# A nanobody against a Chryseobacterium OmpA-like domain

Our target was an OmpA-like domain-containing protein from Chryseobacterium.

Target sequence: MKVKDTFSLPDVNFIGGRHVWLPSGNSNLLRLLKILKENPSLEVELQGHICCDYDNFDGEDADLGTFNLSWTRANAIKEFLLKQGIESTRIKVSGLGHLNPVIYPEITESDRMKNRRVELVLLNK

Starting nanobody, numbered sequentially along the chain: QVQLVESGGGSAQPGGSLRLSCAVSGSISDVYVIGWFRQAPGKQRELVARIGVRDGRTNYADSVKGRFTISRDNGWNTVYLQSNSLKPEDSAVYYCNVALVSSEPGEIEQYWGQGTQVTVSS

Structure prediction before any mutation:
């Protein structure tokens, strides 16, 4: 098995149960956007995650009523990049549910907030 | 499709160690998470340890934290579980698992190995 070389930026964190990111993520997204515009061949993978609800693979998106919250978080960032002119073919979206937490088990609300995230991963191609 | 073969199980005394191996083969370009699970008789299958393929981040069940270590070779051909300070409650069939997330919303694909028995004497 071979893993592609990657470079990560700081994560974008989200409001619980929703695909609405916290304002602290705005600077991270602007940095990603600048990198993508300055390097037209680079691609990005947006990996969505949830906290909590370990009975199921993924959580409910409170706005949509669907059970793919990790995916809808990553997709919200994809839509932002599309509006800024980044080609769809350069943006991979995945929803990992609760399968790859940064903090486990979650004890505090700060722990849960860290897991409610999209990871921003640049693909070196 | 992905194939997983566990090995390294067996018997141990309390306080002993075993190193479990999971050989990973097949179409693995989309694997995101590899984990070890276990199932004791009469119990539900439970997570033991997992490792993220892209970031190397590890997570452990509370019951094994500090005693078990998940690791891998450079090529991700083999994933290991070093199981130290073994206890009778660690007795179970241990399974390797890989998760591939689909681009389709809310879908995952999982593959499981056949399992390897770990028995810690009481």

Every structure and binding outcome here was predicted from modelled complexes rather than measured.

## 1. P105V

As a variant of the starting nanobody, P105V was predicted to be a weaker binder. Pro105, in the binder's CDR3, had rested against Trp71 on a target helix. With valine, the complex could not be modelled reliably. Proline restrains a backbone and fits well against aromatic rings, and either property may have mattered.

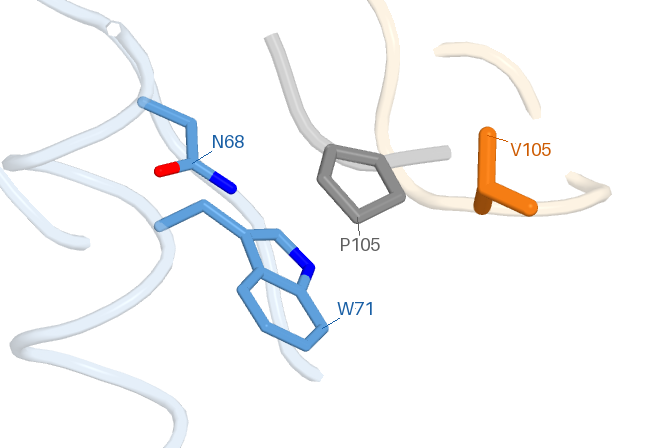
P105V laid onto the earlier pose near target Asn68 and Trp71, with the old side chain gray, the new one orange and target residues blue. Only one of the repeated predictions is pictured each time, with dashes for its possible hydrogen bonds; the description keeps to bonds found in a majority of the models.

## 2. I28T and R54Y

Predicted binding under I28T and R54Y was improved, and this became the working design. In CDR1, Thr28 kept isoleucine's contact with target Met1. In CDR2, Arg54 had formed a salt bridge with target Glu45 but sat near the positive Lys92. Tyrosine gave up both and grazed target Val3, Lys4, Thr6, Glu45 and Gln47. Relief of repulsion may have helped, though we cannot separate the two mutations.

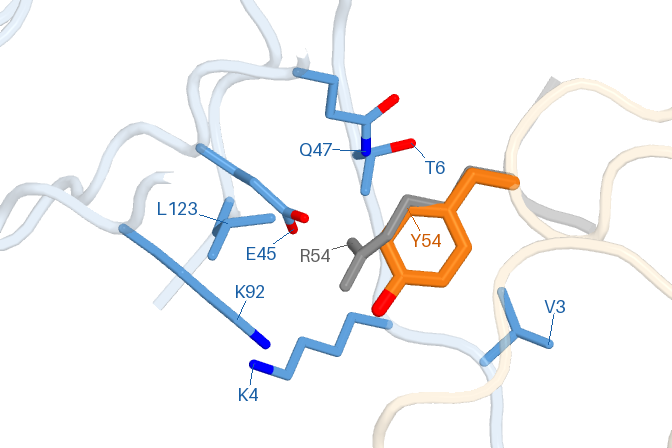
R54Y among target Val3, Lys4, Thr6, Glu45, Gln47 and Lys92.

## 3. V33F and G106Q

Per the model, V33F with G106Q probably impaired recognition severely. Val33 in CDR1 had leaned on target Leu99, while Gly106 in CDR3 brushed target Phe57, Asn68 and Trp71. No dependable complex emerged. Both replacements added bulk, so crowding at either site was plausible.

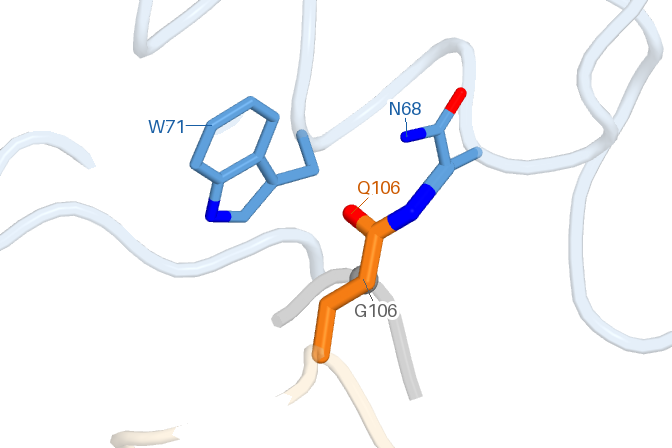
G106Q with target Asn68 and Trp71.

## 4. Y54L

When the binder carried Y54L, its predicted affinity fell sharply. Tyr54 had touched the target only lightly, yet leucine left no trustworthy pose. Those light contacts hardly explain so large a loss, but hydrophobicity alone seemed insufficient beside this partly polar patch.

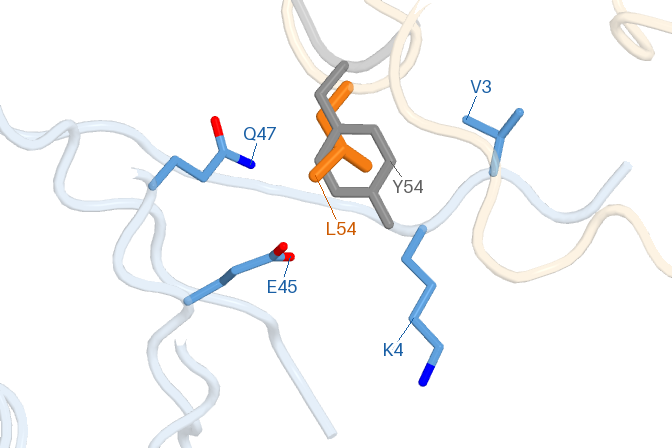
Y54L with target Val3, Lys4, Glu45 and Gln47.

## 5. Y32K and P105T

The predicted change in binding for Y32K with P105T was a decrease. Tyr32 in CDR1 had hydrogen-bonded to target Glu45 and Lys92 and lain against Leu96. Lysine kept the Leu96 contact and formed a salt bridge with Glu45. Thr105, meanwhile, lost hold of target Trp71, which may have outweighed both that bridge and a new backbone hydrogen bond between binder Tyr54 and target Thr6.

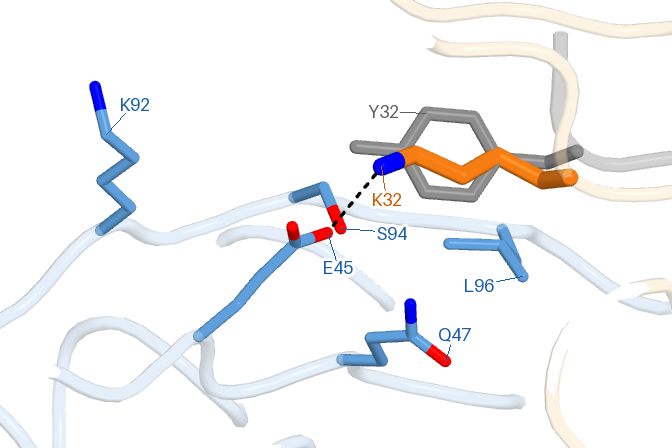
Y32K among target Glu45, Gln47, Lys92, Ser94 and Leu96.

## 6. N59D and G106Y

According to the model, N59D with G106Y probably lowered affinity a great deal. Asn59 in CDR2 had lain against target Pro101 and Tyr104, and the variant could not be placed with confidence. Either a charge beside those rings or a bulky replacement for the binder's Gly106 could have been responsible.

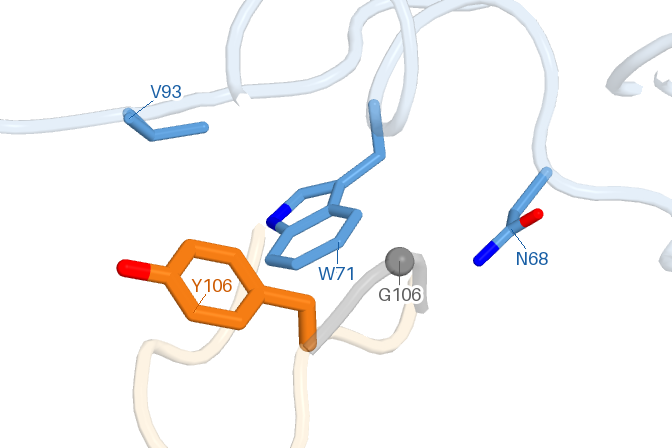
G106Y laid onto the earlier pose near target Asn68, Trp71 and Val93.

## 7. D55N

As a variant of the working design, D55N was predicted to be a stronger binder, and it was carried forward. Here we had a clean comparison. Asp55 in CDR2 had hydrogen-bonded to target Asn100 while sitting near the negative Glu119. Asparagine, similar in shape but neutral and able to donate hydrogen bonds, bonded to both. A likely repulsion had become an attraction.

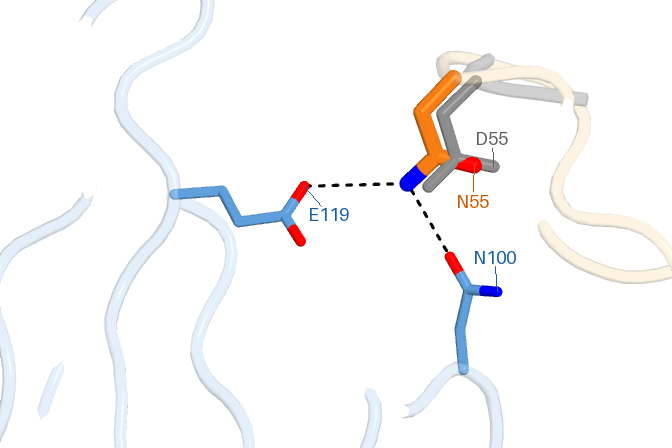
D55N with target Asn100 and Glu119.

## 8. G52L

Modelled binding under G52L was badly impaired. Gly52 in CDR2 had just grazed target Asn100, and leucine yielded no reliable complex. Perhaps there was no room for a large side chain, or the loop needed glycine's backbone freedom.

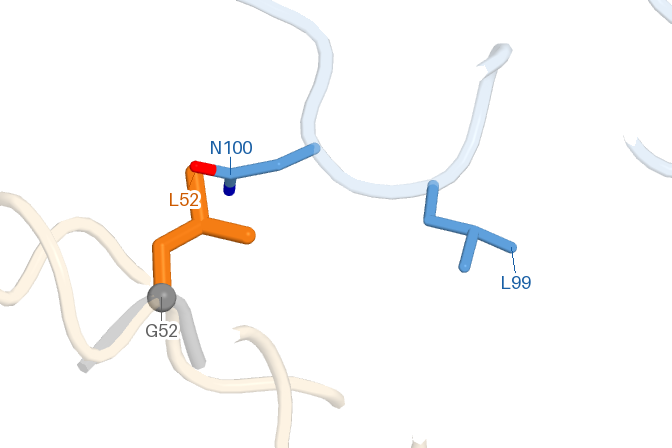
G52L laid onto the earlier pose near target Leu99 and Asn100.

## 9. P105L

Per the model, P105L probably impaired recognition. Leucine traded proline's packing against target Trp71 for a backbone hydrogen bond to it. Elsewhere, binder Asp30 gained a salt bridge with target Lys4, while binder Tyr32 and Val101 lost contact with target Ser94. Another hydrophobic side chain apparently could not stand in for the proline ring.

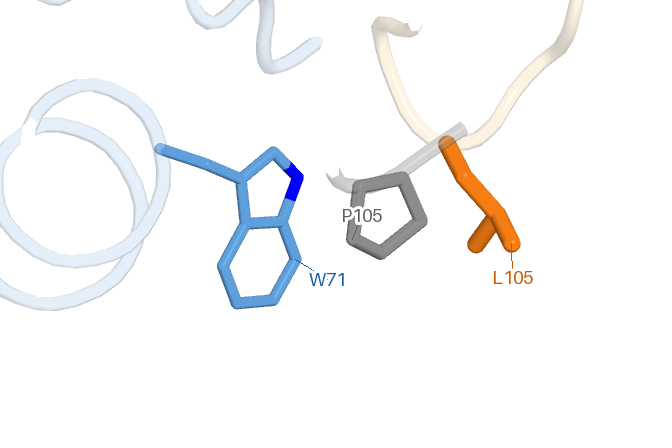
P105L beside target Trp71, with the old binder laid onto the new pose.

## 10. Y32K and I108P

With Y32K and I108P, predicted affinity rose greatly, giving us a new working design. Lys32 again exchanged tyrosine's broader contacts for a salt bridge with target Glu45, while still touching Leu96. In CDR3, Ile108 had met target Phe57, and proline reached Leu99 as well. Binder Pro105 added contact with target Asn68, and binder Arg57 gained a backbone hydrogen bond to target Asn100. Charge pairing and a stiffer loop may both have helped, but neither mutation was tested alone.

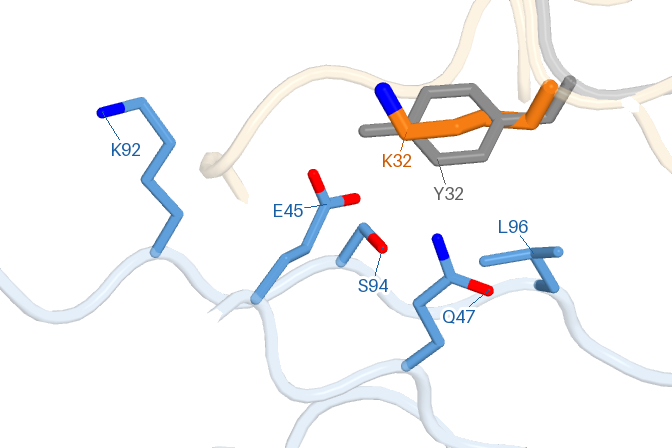
Y32K with target Glu45, Gln47, Lys92, Ser94 and Leu96.

## 11. P105G and P108G

For P105G with P108G, the computed change in binding was a large decrease. Gly105 only skimmed target Asn68 and Trp71, and Gly108 let go of target Phe57 and Leu99. Swapping both prolines for glycines removed packing surface and presumably loosened CDR3.

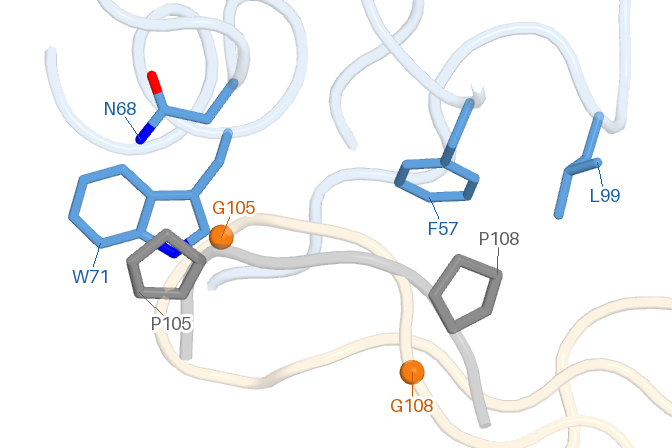
P105G and P108G with target Phe57, Asn68, Trp71 and Leu99.

## 12. P105T

The model indicated that P105T probably lowered affinity steeply. Threonine kept no stable contact where proline had met target Asn68 and Trp71, and scattered gains elsewhere did not compensate. Seeing this mutation alone suggested that it had also driven the loss in design 5, although the background differed.

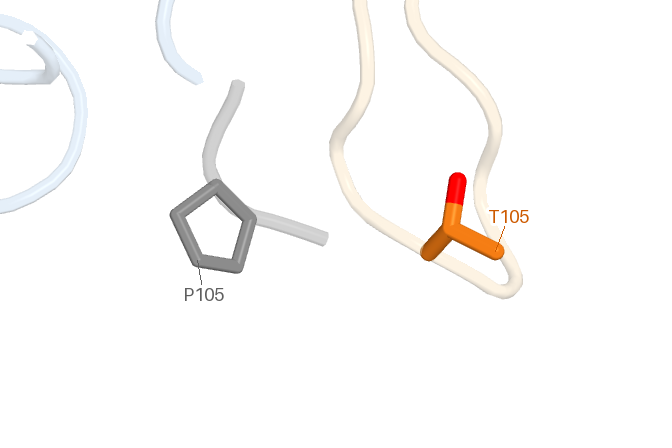
P105T, with the old binder laid onto the new pose and no target residue close enough to draw.

## 13. S103G

As a variant of the working design, S103G was predicted to bind about equally well, and it was not kept. This CDR3 position hydrogen-bonded to target Trp71 through its backbone, as glycine still did. That probably made the serine side chain dispensable.

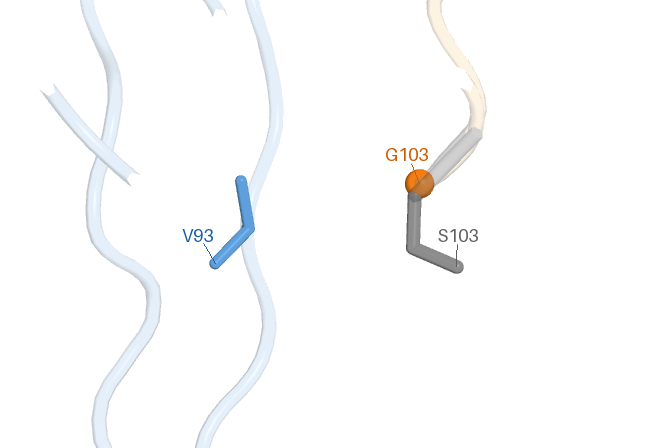
S103G near target Val93.

## 14. V31A

Predicted binding under V31A was essentially preserved, and the working design stayed as it was. In CDR1, alanine touched target Met1 as valine had, so the smaller side chain seemed sufficient. Binder Arg50 lost contact with target Leu99 at no evident cost.

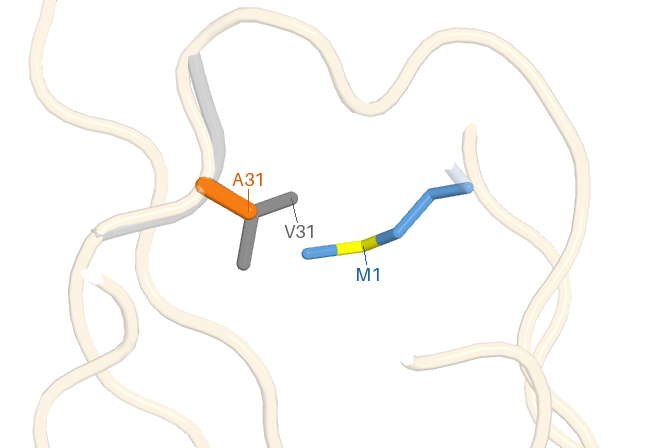
V31A beside target Met1.

## 15. V101P

Per the model, V101P probably impaired recognition severely. The binder's Val101, in CDR3, had sat against target Ser94 and Leu96. Proline kept only Leu96, and binder Glu107 lost target Phe57. At this position, proline's constrained backbone may have distorted the loop.

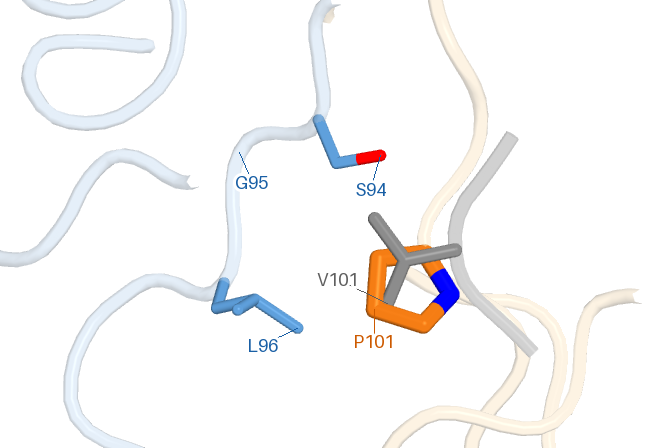
V101P with target Ser94, Gly95 and Leu96.

## 16. T28Y and K32R

When the binder carried T28Y and K32R, its expected affinity fell. Tyr28 still touched target Met1. Arg32 kept the salt bridge with target Glu45, but lost Leu96 and came near the positive Lys92. Arginine's larger charged group may have fitted less well, though the tyrosine could also have contributed.

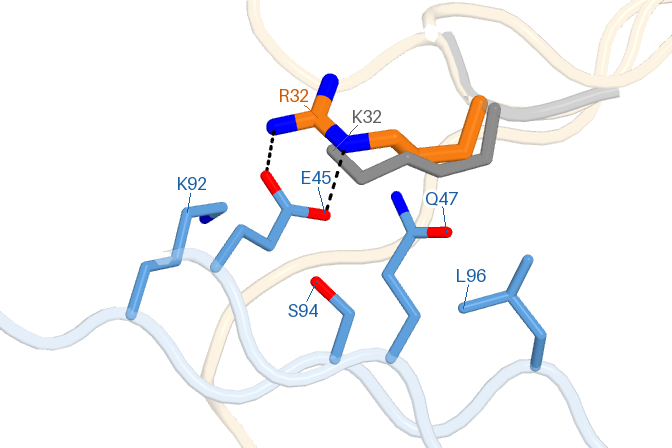
K32R among target Glu45, Gln47, Lys92, Ser94 and Leu96.

## 17. K32Q and P108A

The predicted change for K32Q with P108A was a large drop in binding. Gln32 still touched target Leu96 but replaced the salt bridge with hydrogen bonds to Glu45 and Gln47. Ala108 kept target Phe57 and lost Leu99. The contacts that binder Arg57 and Pro105 had gained in design 10 also disappeared. Losing the charge, the ring or both could account for the result.

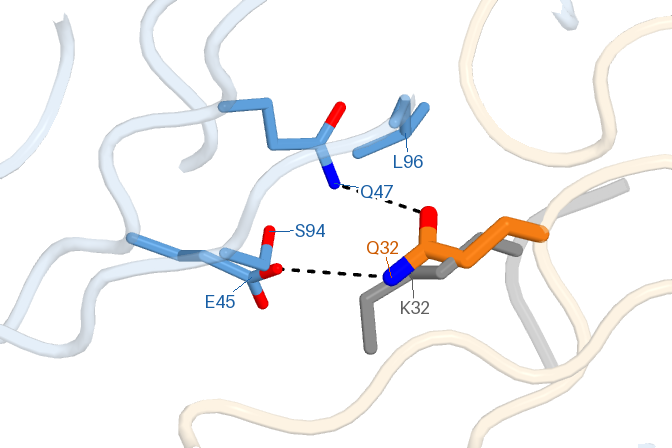
K32Q with target Glu45, Gln47, Ser94 and Leu96.

## 18. N55Y and R57E

In the model, N55Y with R57E probably lowered affinity drastically. In CDR2, Asn55 had hydrogen-bonded to target Asn100 and Glu119. Arg57 had touched target Val102 and formed a salt bridge with Glu119, despite the nearby Arg117. The variant had no credible pose. Glutamate would be expected to repel Glu119, and tyrosine may have been too large for asparagine's place.

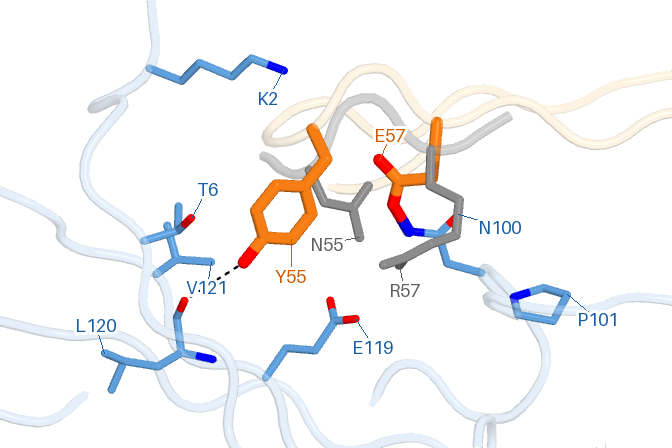
N55Y and R57E with target residues including Asn100, Pro101, Glu119 and Val121.

## What this target wants from a binder

The best overall was design 10, carrying I28T, Y32K, R54Y, D55N and I108P. It was predicted to bind far better than the starting nanobody, with a confidently modelled interface.

Final sequence: QVQLVESGGGSAQPGGSLRLSCAVSGSTSDVKVIGWFRQAPGKQRELVARIGVYNGRTNYADSVKGRFTISRDNGWNTVYLQSNSLKPEDSAVYYCNVALVSSEPGEPEQYWGQGTQVTVSS

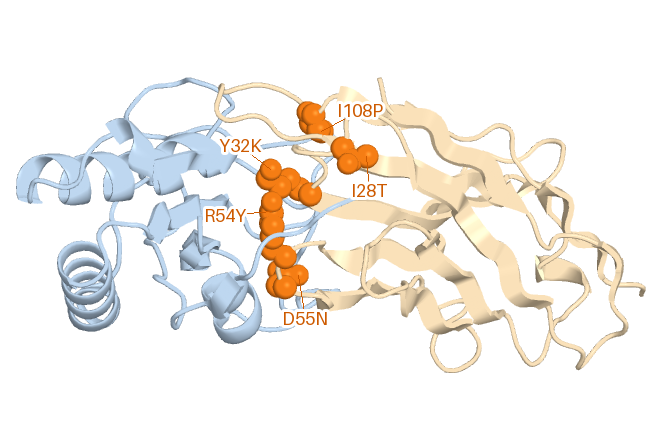
The whole final complex, with the target pale blue, the binder pale orange and side chains that differ from the start shown as orange spheres.

So what did the predictions favor? In CDR3, they favored proline at 105 against target Asn68 and Trp71, where every replacement fared worse. They also favored valine at 101 against target Ser94 and Leu96, and proline at 108 against target Phe57 and Leu99, though position 108 was never changed alone.

Around the target's acidic residues, they favored a neutral amide at binder position 55 for Asn100 and Glu119. On evidence from paired mutations, they also favored Lys32 opposite Glu45 and Arg57 opposite Glu119. Near the target's N-terminus, tyrosine was preferred to leucine at binder position 54. Smaller side chains were tolerated at 31 and 103.

The predictions argued against negative charge near target Glu119, proline at binder position 101 and bulk at Gly52. More tentatively, they discouraged enlarging the binder's Val33 or Gly106, or placing arginine close to target Lys92.